# Substitutions in a nanobody designed against a cupin domain-containing protein

Target, a cupin domain-containing protein: MSDATGVHATLADFDETGLALDEAIWREAEWGEMRVGYETYLQDFDDAPLLKGLPNDRCQCPHWGYLLSGRMTVLYADHEEVVEAGEIYYMAPDHTIEIDAGTVLIEFSPKDEFRKTAEVGERNLAELEDKQRETER

Starting nanobody, numbered sequentially along the chain: QLQLVESGGGLVQPGGSLRLSCEASGFTDRIDEDYWYRQAPGKQRELVAFIFANGSTGYADSVKGRFTISRDNAKNTVYLQMNSLRPEDTAIYYCVTLGLVDGEYGIYWGKGTPVTVSS

This is the structural model for those sequences.
Amino acid sequence: MSDATGVHATLADFDETGLALDEAIWREAEWGEMRVGYETYLQDFDDAPLLKGLPNDRCQCPHWGYLLSGRMTVLYADHEEVVEAGEIYYMAPDHTIEIDAGTVLIEFSPKDEFRKTAEVGERNLAELEDKQRETER
Amino acid sequence: QLQLVESGGGLVQPGGSLRLSCEASGFTDRIDEDYWYRQAPGKQRELVAFIFANGSTGYADSVKGRFTISRDNAKNTVYLQMNSLRPEDTAIYYCVTLGLVDGEYGIYWGKGTPVTVSS
């Protein structure tokens, strides 16, 4: 017996903000075993500082997504890949990203792997915000 | 393309209030989110507040309890009510919109309106 049901949504239907920085705002939900993100990048963004403490200081969570606008560079240990507006992407583990201002994307990630990266990112973000406040004083 | 026109900025004394408005000019198919950003002299732009199409809002810690973002869908206008203003609120305030305009989905920035809080 299956109790399966589907879901469909616009951005307005996403109830939770996962991240709100000067550079980026993420709206997100969990659908099945996946984290679904609707991410806007209002200024240039580099996630490398947030990934310190993960293996190789890189994100180990794979991602699948689509760029609705803008441009993103995915950096691996020995090469990089550029994703442009209109492209569907697979982002393999062991990456960092640099995202241009004006980028909007949707992204699907295994929820448990995403949570591991997110927890480290939240810790590093809190430390960067504390340093920012101390410098501006 | 969508053009965002901010108004309502100016000079105000500490403890005073201002109401910023941002009117979208041109034809818009759908607006999903609106934001207010600010940039003080010599500093990076910072997020002040955001409002989703469903009405949910968020604020930077530095403005919580003093600023309120709202949207009038009939006028295609977003507002920032700024109360209990402080000298550190001095900045250029930018309206930003995420939406679908003539079939092109993207992020659109206004040119900014200056706010000065000073005696």
């Amino acid at each position: 017996m299956s109790d399966a049901t589907g879901v469909h949504a616009t951005l307005a239907d996403f109830d939770e903000t996962g991240l709100a920085l000067d550079e980026a705002i993420w709206r997100e939900a969990e659908w099945g075993e996946m984290r679904v993100g609707y991410e806007t990048y209002l200024q240039d963004f580099d996630d490398a500082p947030l990934l310190k403490g993960l293996p190789n200081d890189r994100c180990q969570c794979p991602h699948w997504g689509y760029l609705l606008s803008g441009r993103m560079t995915v950096l691996y240990a020995d090469h990089e890949e550029v994703v442009e507006a209109g492209e569907i992407y697979y982002m393999a583990p062991d990456h960092t990203i640099e995202i241009d201002a004006g980028t909007v994307l949707i992204e699907f990630s295994p929820k448990d792997e995403f949570r591991k990266t997110a927890e480290v990112g939240e810790r590093n973000l809190a430390e960067l915000e504390d340093k920012q406040r101390e410098t501006e004083r | 393309q969508l053009q965002l026109v901010e108004s309502g900025g100016g000079l105000v004394q500490p403890g005073g209030s201002l109401r910023l408005s941002c009117e979208a000019s041109g034809f818009t198919d759908r607006i999903d989110e609106d934001y207010w950003y600010r940039q003080a002299p010599g500093k990076q732009r910072e997020l002040v507040a955001f409002i989703f199409a469903n009405g949910s809002t968020g604020y930077a810690d530095s403005v919580k309890g003093r600023f309120t973002i709202s949207r009038d869908n009939a006028k295609n206008t977003v507002y920032l009510q700024m109360n209990s203003l402080r000298p550190e609120d001095t900045a250029i305030y930018y309206c930003v919109t995420l939406g679908l305009v003539d079939g092109e989905y993207g992020i659109y920035w206004g040119k900014g309106t200056p706010v000065t809080v000073s005696s």

All structures and outcomes here are computed predictions, and none comes from an assay.

## 1. Asp34Asn

Asp34Asn is predicted to boost binding over the starting design. Neither side chain at this CDR1 position touches the target consistently, so the contacts do not explain the benefit of removing the charge. This variant becomes the template, the best design so far, on which further substitutions are made and judged.

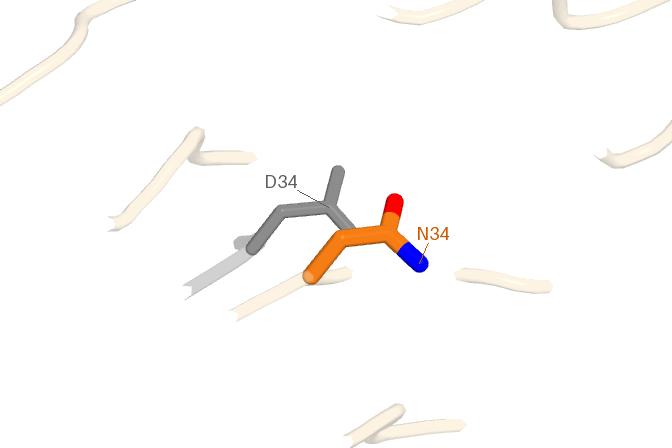
Asp34Asn, with the old side chain gray and the new one orange; target residues, blue in close-ups, are too distant to appear here. Here and below, any dashes link polar atoms that lie close in one sampled model; only those that persist from model to model count as bonds in the text.

## 2. Phe52Tyr

Predicted binding diminishes with Phe52Tyr in CDR2, and the template is unchanged. Phenylalanine lies against target Ile25 and Arg27. Tyrosine keeps the Arg27 contact and hydrogen-bonds to target Thr17, but leaves Ile25. The polar bond probably fails to repay the lost hydrophobic packing.

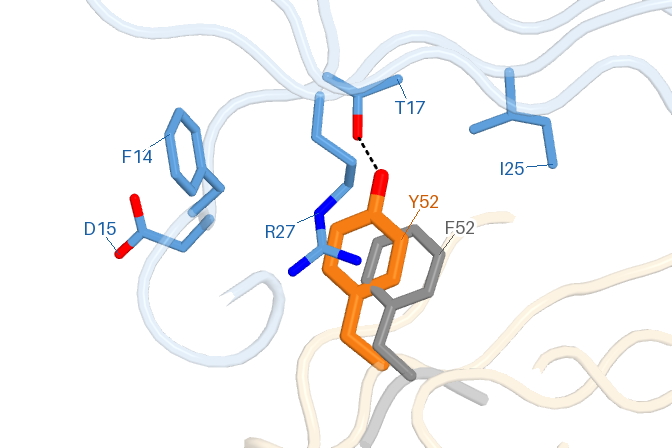
Phe52Tyr beside target Thr17, Ile25 and Arg27.

## 3. Glu33Ala

Glu33Ala in CDR1 leaves predicted binding about the same and is not kept. Glutamate forms a salt bridge with target Arg27 and a hydrogen bond with target Tyr38, whereas alanine only grazes target Leu11. Other contacts may compensate: binder Tyr105 now bonds to Tyr38, while binder Phe52 and Asn54 settle against target Leu11 and Ala12, respectively.

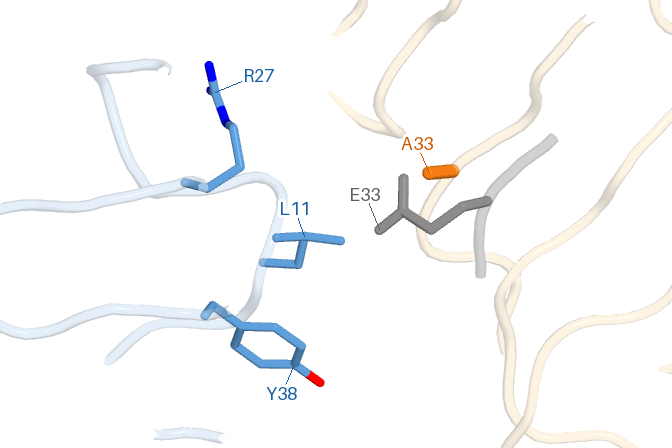
Glu33Ala with target Leu11, Arg27 and Tyr38.

## 4. Leu98Tyr

Leu98Tyr in CDR3 is predicted to diminish binding sharply, so leucine stays. It sits in light contact with target Tyr38, Thr40 and Val104. The variant cannot be placed reliably on the target, so crowding by the larger ring is only a possible explanation.

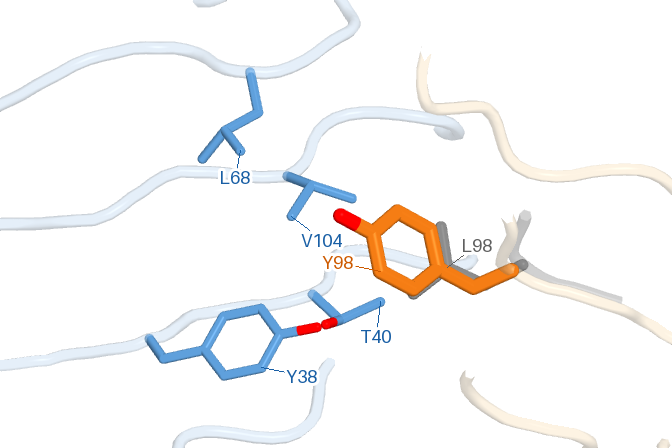
Leu98Tyr with target Tyr38, Thr40, Leu68 and Val104.

## 5. Asn54Gly

A large boost in predicted binding follows Asn54Gly in CDR2, which joins the template. Asparagine hydrogen-bonds to the backbone of target Ala12; glycine instead bonds through its own backbone to target Asp15. Binder Phe50 gains packing against target Thr17, and binder Phe52 against both Asp15 and Thr17. Glycine's small size and conformational freedom plausibly let CDR2 fit closer to this target loop.

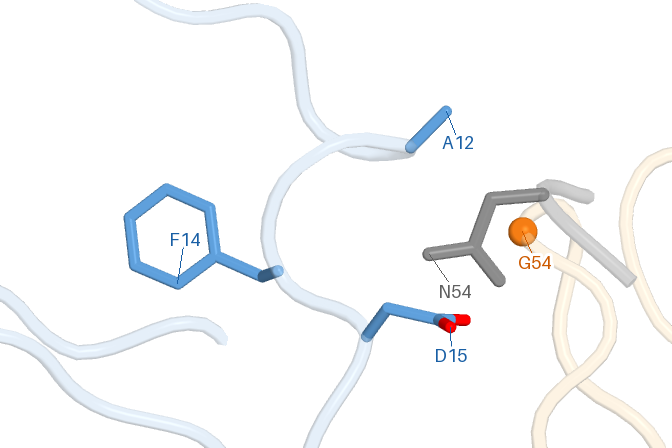
Asn54Gly near target Ala12, Phe14 and Asp15.

## 6. Glu33Ala

On the new template, Glu33Ala is predicted to diminish binding and is set aside. Alanine again gives up the salt bridge to target Arg27 and the hydrogen bond to target Tyr38. Binder Asp32 picks up hydrogen bonds to both, but no salt bridge, and binder Gly54 loses its bond to target Asp15. Compensation appears less complete in this background.

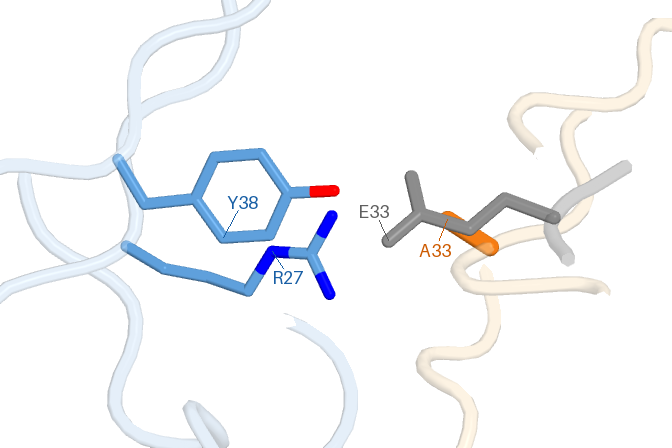
Glu33Ala beside target Arg27 and Tyr38.

## 7. Phe52Leu

Phe52Leu diminishes modelled binding, and the template retains phenylalanine. The ring spans target Asp15, Thr17, Ile25 and Arg27, of which leucine reaches only Asp15. Despite new binder contacts with target Leu11 and Asp15, the smaller, branched side chain seems a poor replacement for a broad aromatic face.

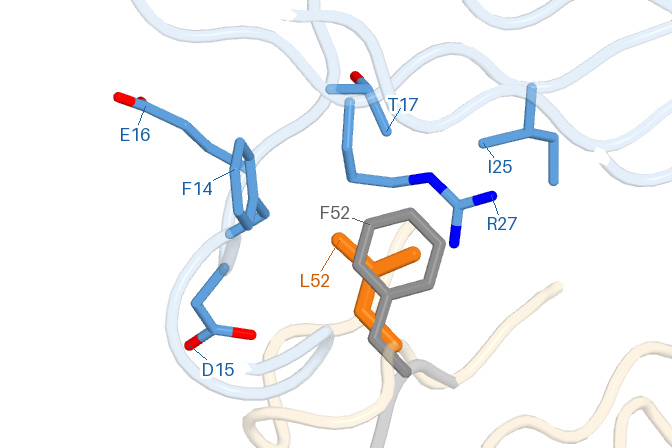
Phe52Leu with target Asp15, Thr17, Ile25 and Arg27.

## 8. Gly55Arg

With Gly55Arg in CDR2, binding is predicted to diminish, so glycine remains. Both residues merely brush target Asp15, and arginine forms no salt bridge with it. The contacts leave the loss unexplained, although reduced loop flexibility could contribute.

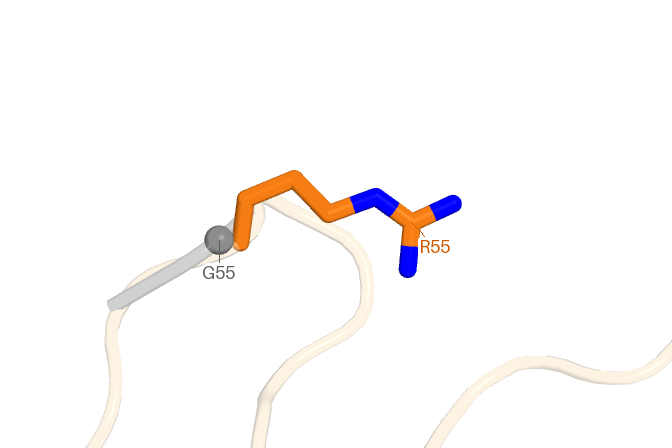
Gly55Arg, with no target residue near enough to be drawn.

## 9. Tyr35Trp + Gly54Tyr + Leu98Gly + Tyr105Phe

Tyr35Trp + Gly54Tyr + Leu98Gly + Tyr105Phe, spanning all three CDRs, greatly diminishes predicted binding and is dropped. In the template, binder Tyr35 rests on target Ile25 and Leu42, and binder Gly54 bonds to target Asp15. Binder Leu98 skims target Tyr38 and Val104, while binder Tyr105 meets target Leu68 and Val104. The variant yields no dependable structure of the complex. Added bulk at 35 and 54 or a cavity at 98 could be responsible, but their effects cannot be separated.

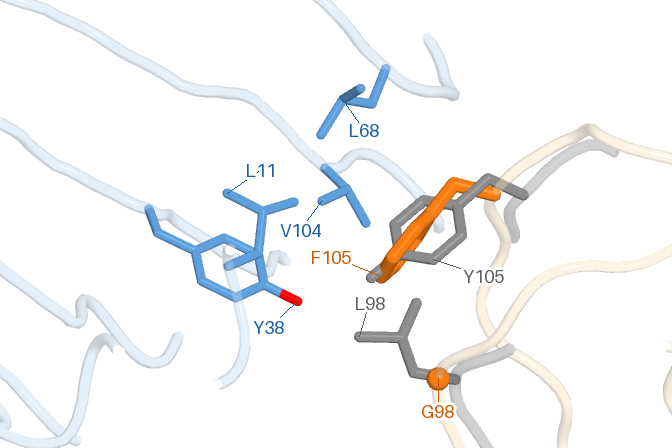
Tyr105Phe and Leu98Gly with target Leu11, Tyr38, Leu68 and Val104.

## 10. Arg30Phe + Glu33Ala + Ala53Ile + Gly99Ala

Arg30Phe + Glu33Ala + Ala53Ile + Gly99Ala is predicted to boost binding, and all four substitutions enter the template. In CDR1, Phe30 lies against target Ala12, whereas arginine had no lasting contact. In CDR2, Ile53 touches Ala12 as alanine did, and CDR3 position 99 still lacks a steady partner.

With binder Glu33 gone, neighbouring Asp32 takes over both the salt bridge to target Arg27 and the hydrogen bond to target Tyr38. This handover and the added nonpolar contact may outweigh several losses, including binder Gly54's bond to target Asp15, although no single substitution can be credited.

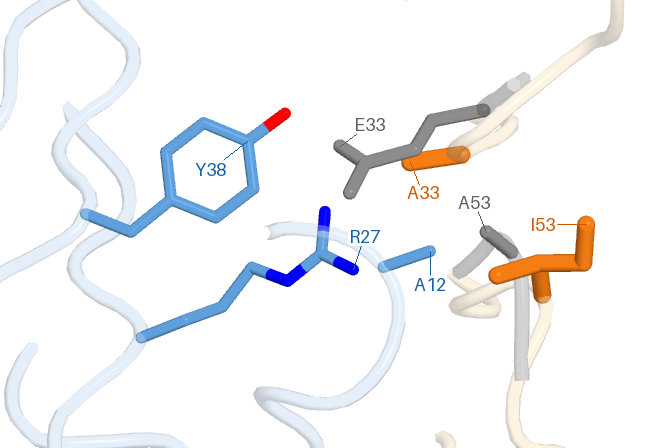
Glu33Ala and Ala53Ile with target Ala12, Arg27 and Tyr38.

## 11. Phe52Tyr

On this template, Phe52Tyr is predicted to be roughly neutral and is not adopted. Tyrosine preserves the ring's contacts with target Asp15, Ile25 and Arg27 and adds a hydrogen bond to target Thr17. Keeping Ile25 may explain the contrast with variant 2; in neither case does the hydroxyl bring a net gain.

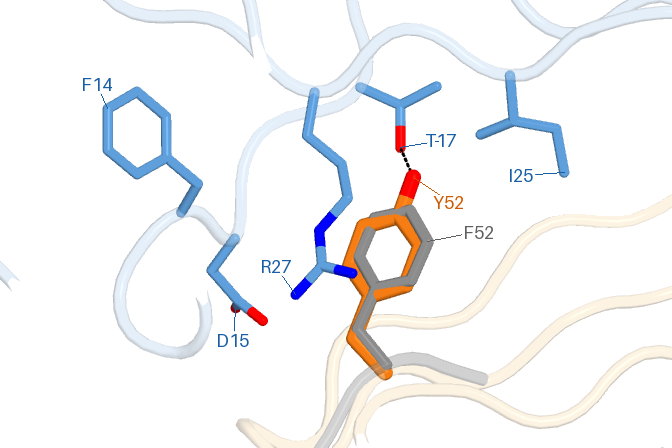
Phe52Tyr among target Asp15, Thr17, Ile25 and Arg27.

## 12. Ile53Ser

Predicted binding holds steady with Ile53Ser, and isoleucine stays. Serine largely withdraws from target Ala12, while binder Asp32 gains contact there and binder Ser56 loses a backbone hydrogen bond to target Asp15. Isoleucine's packing on Ala12 therefore seems dispensable.

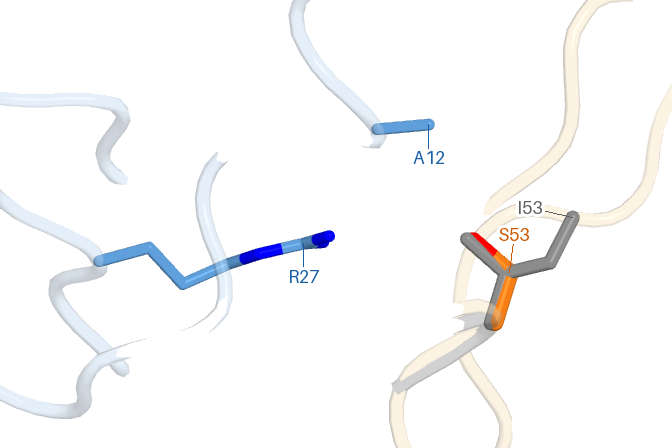
Ile53Ser near target Ala12 and Arg27.

## 13. Asp32Trp + Phe52Gln + Val96Tyr + Leu98Lys

Binding is predicted to diminish steeply with Asp32Trp + Phe52Gln + Val96Tyr + Leu98Lys, so the template stands. The variant removes the carboxylate serving target Arg27 and Tyr38, along with the ring covering target Asp15, Ile25 and Arg27. In CDR3, it enlarges the residue against target Leu42 and adds a positive charge where leucine bordered target Arg27 and Val104. Any of these could hurt, but the modelled placement is too uncertain to show new contacts.

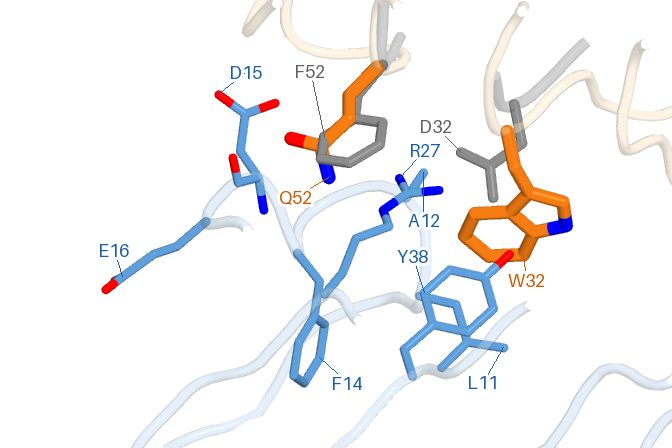
Phe52Gln and Asp32Trp laid onto the template's pose, with target Leu11, Asp15, Arg27 and Tyr38.

## 14. Tyr105Phe

Tyr105Phe in CDR3 has little effect on predicted binding and is not carried forward. Both rings contact target Leu11, and phenylalanine also reaches target Leu68. The hydroxyl appears unnecessary among these leucines, which suggests that the other substitutions drive the loss in variant 9, although the template differs.

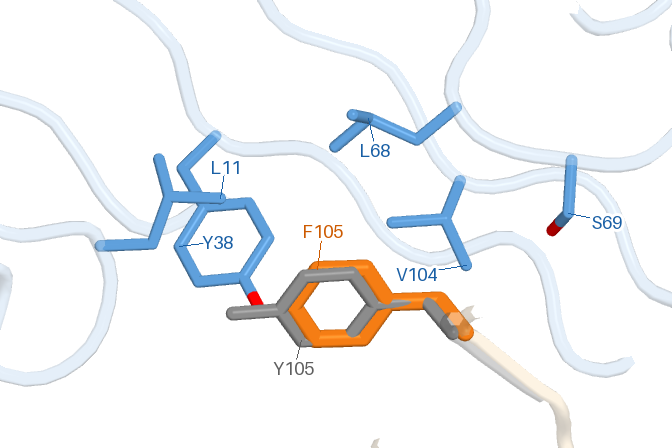
Tyr105Phe with target Leu11, Tyr38, Leu68 and Val104.

## 15. Phe30Arg + Gly54Asn + Glu104Asp + Ile107Val

Phe30Arg + Gly54Asn + Glu104Asp + Ile107Val is predicted to diminish binding greatly and is discarded. Binder position 30 loses its contact with target Ala12, Asn54 bonds to the target backbone at Ala12 and Phe14, and binder Asp32 releases target Arg27 and Tyr38. In CDR3, the shorter Val107 keeps target Leu42 and Gly102 but loses Thr40 and Val104; neither acid at binder position 104 has a stable contact. Variant 5 makes the return of Asn54 a likely contributor, though it is not isolated here.

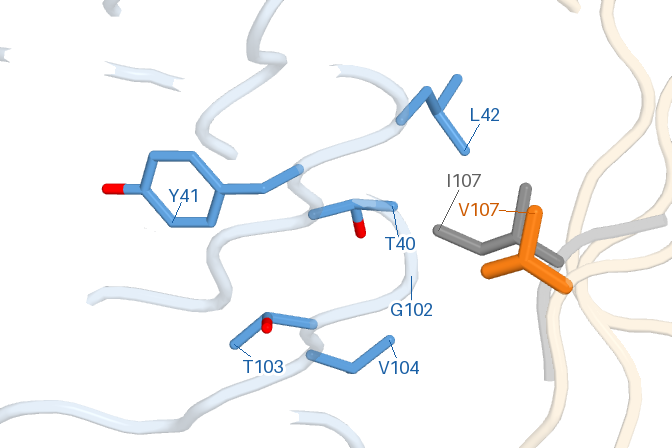
Ile107Val with target Thr40, Leu42, Gly102 and Val104.

## 16. Ile53Tyr

Ile53Tyr leaves predicted binding essentially unchanged, and the template keeps isoleucine. Either side chain rests on target Ala12, which binder Asp32 also contacts in the variant. Together with the serine result, this suggests a position tolerant of both size and polarity.

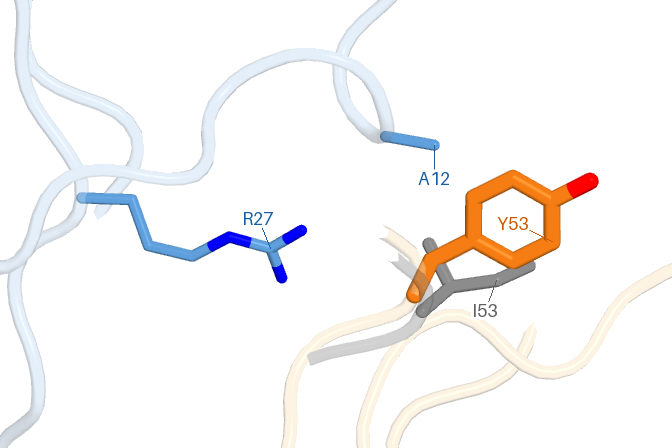
Ile53Tyr near target Ala12 and Arg27.

## Final design and what the predictions favor

The best design is variant 10, predicted to bind far better than the start. It carries Arg30Phe + Glu33Ala + Asp34Asn + Ala53Ile + Asn54Gly + Gly99Ala, and its interface is modelled with confidence.

Final sequence: QLQLVESGGGLVQPGGSLRLSCEASGFTDFIDANYWYRQAPGKQRELVAFIFIGGSTGYADSVKGRFTISRDNAKNTVYLQMNSLRPEDTAIYYCVTLALVDGEYGIYWGKGTPVTVSS

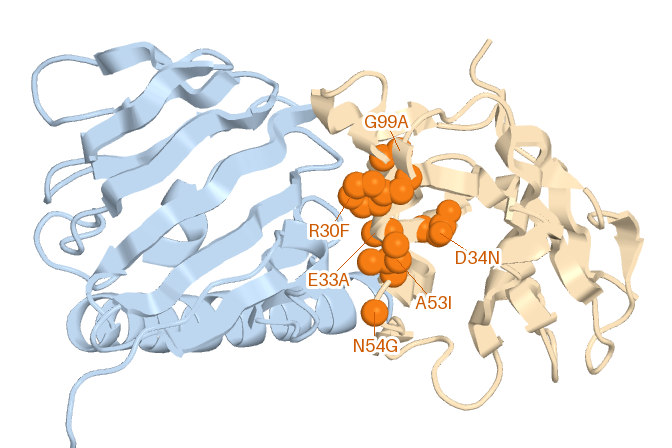
The final complex, with the target pale blue, the binder pale orange and side chains that differ from the start as orange spheres.

The predictions favor hydrophobic coverage of target Ile25 and Leu42. Binder Tyr35, Leu47, Phe50 and Phe52 surround the former, and binder Tyr35, Tyr37, Val96, Ile107 and Trp109 the latter, though of these only position 52 is varied alone. Polar contacts complete the interface: binder Tyr37 and the Leu47 backbone hydrogen-bond to target Asp22, binder Ser56 bonds to target Asp15, and a CDR1 carboxylate, here Asp32, engages target Arg27 and Tyr38.

Within the binder, the clearest predicted preferences are glycine at 54, an aromatic ring at 52 that stays on target Ile25, and asparagine over aspartate at 34. Position 53 is permissive, and 105 accepts tyrosine or phenylalanine. The predictions argue against leucine at 52, arginine at 55 and tyrosine at 98, and against gaining a hydrogen bond at the expense of close packing.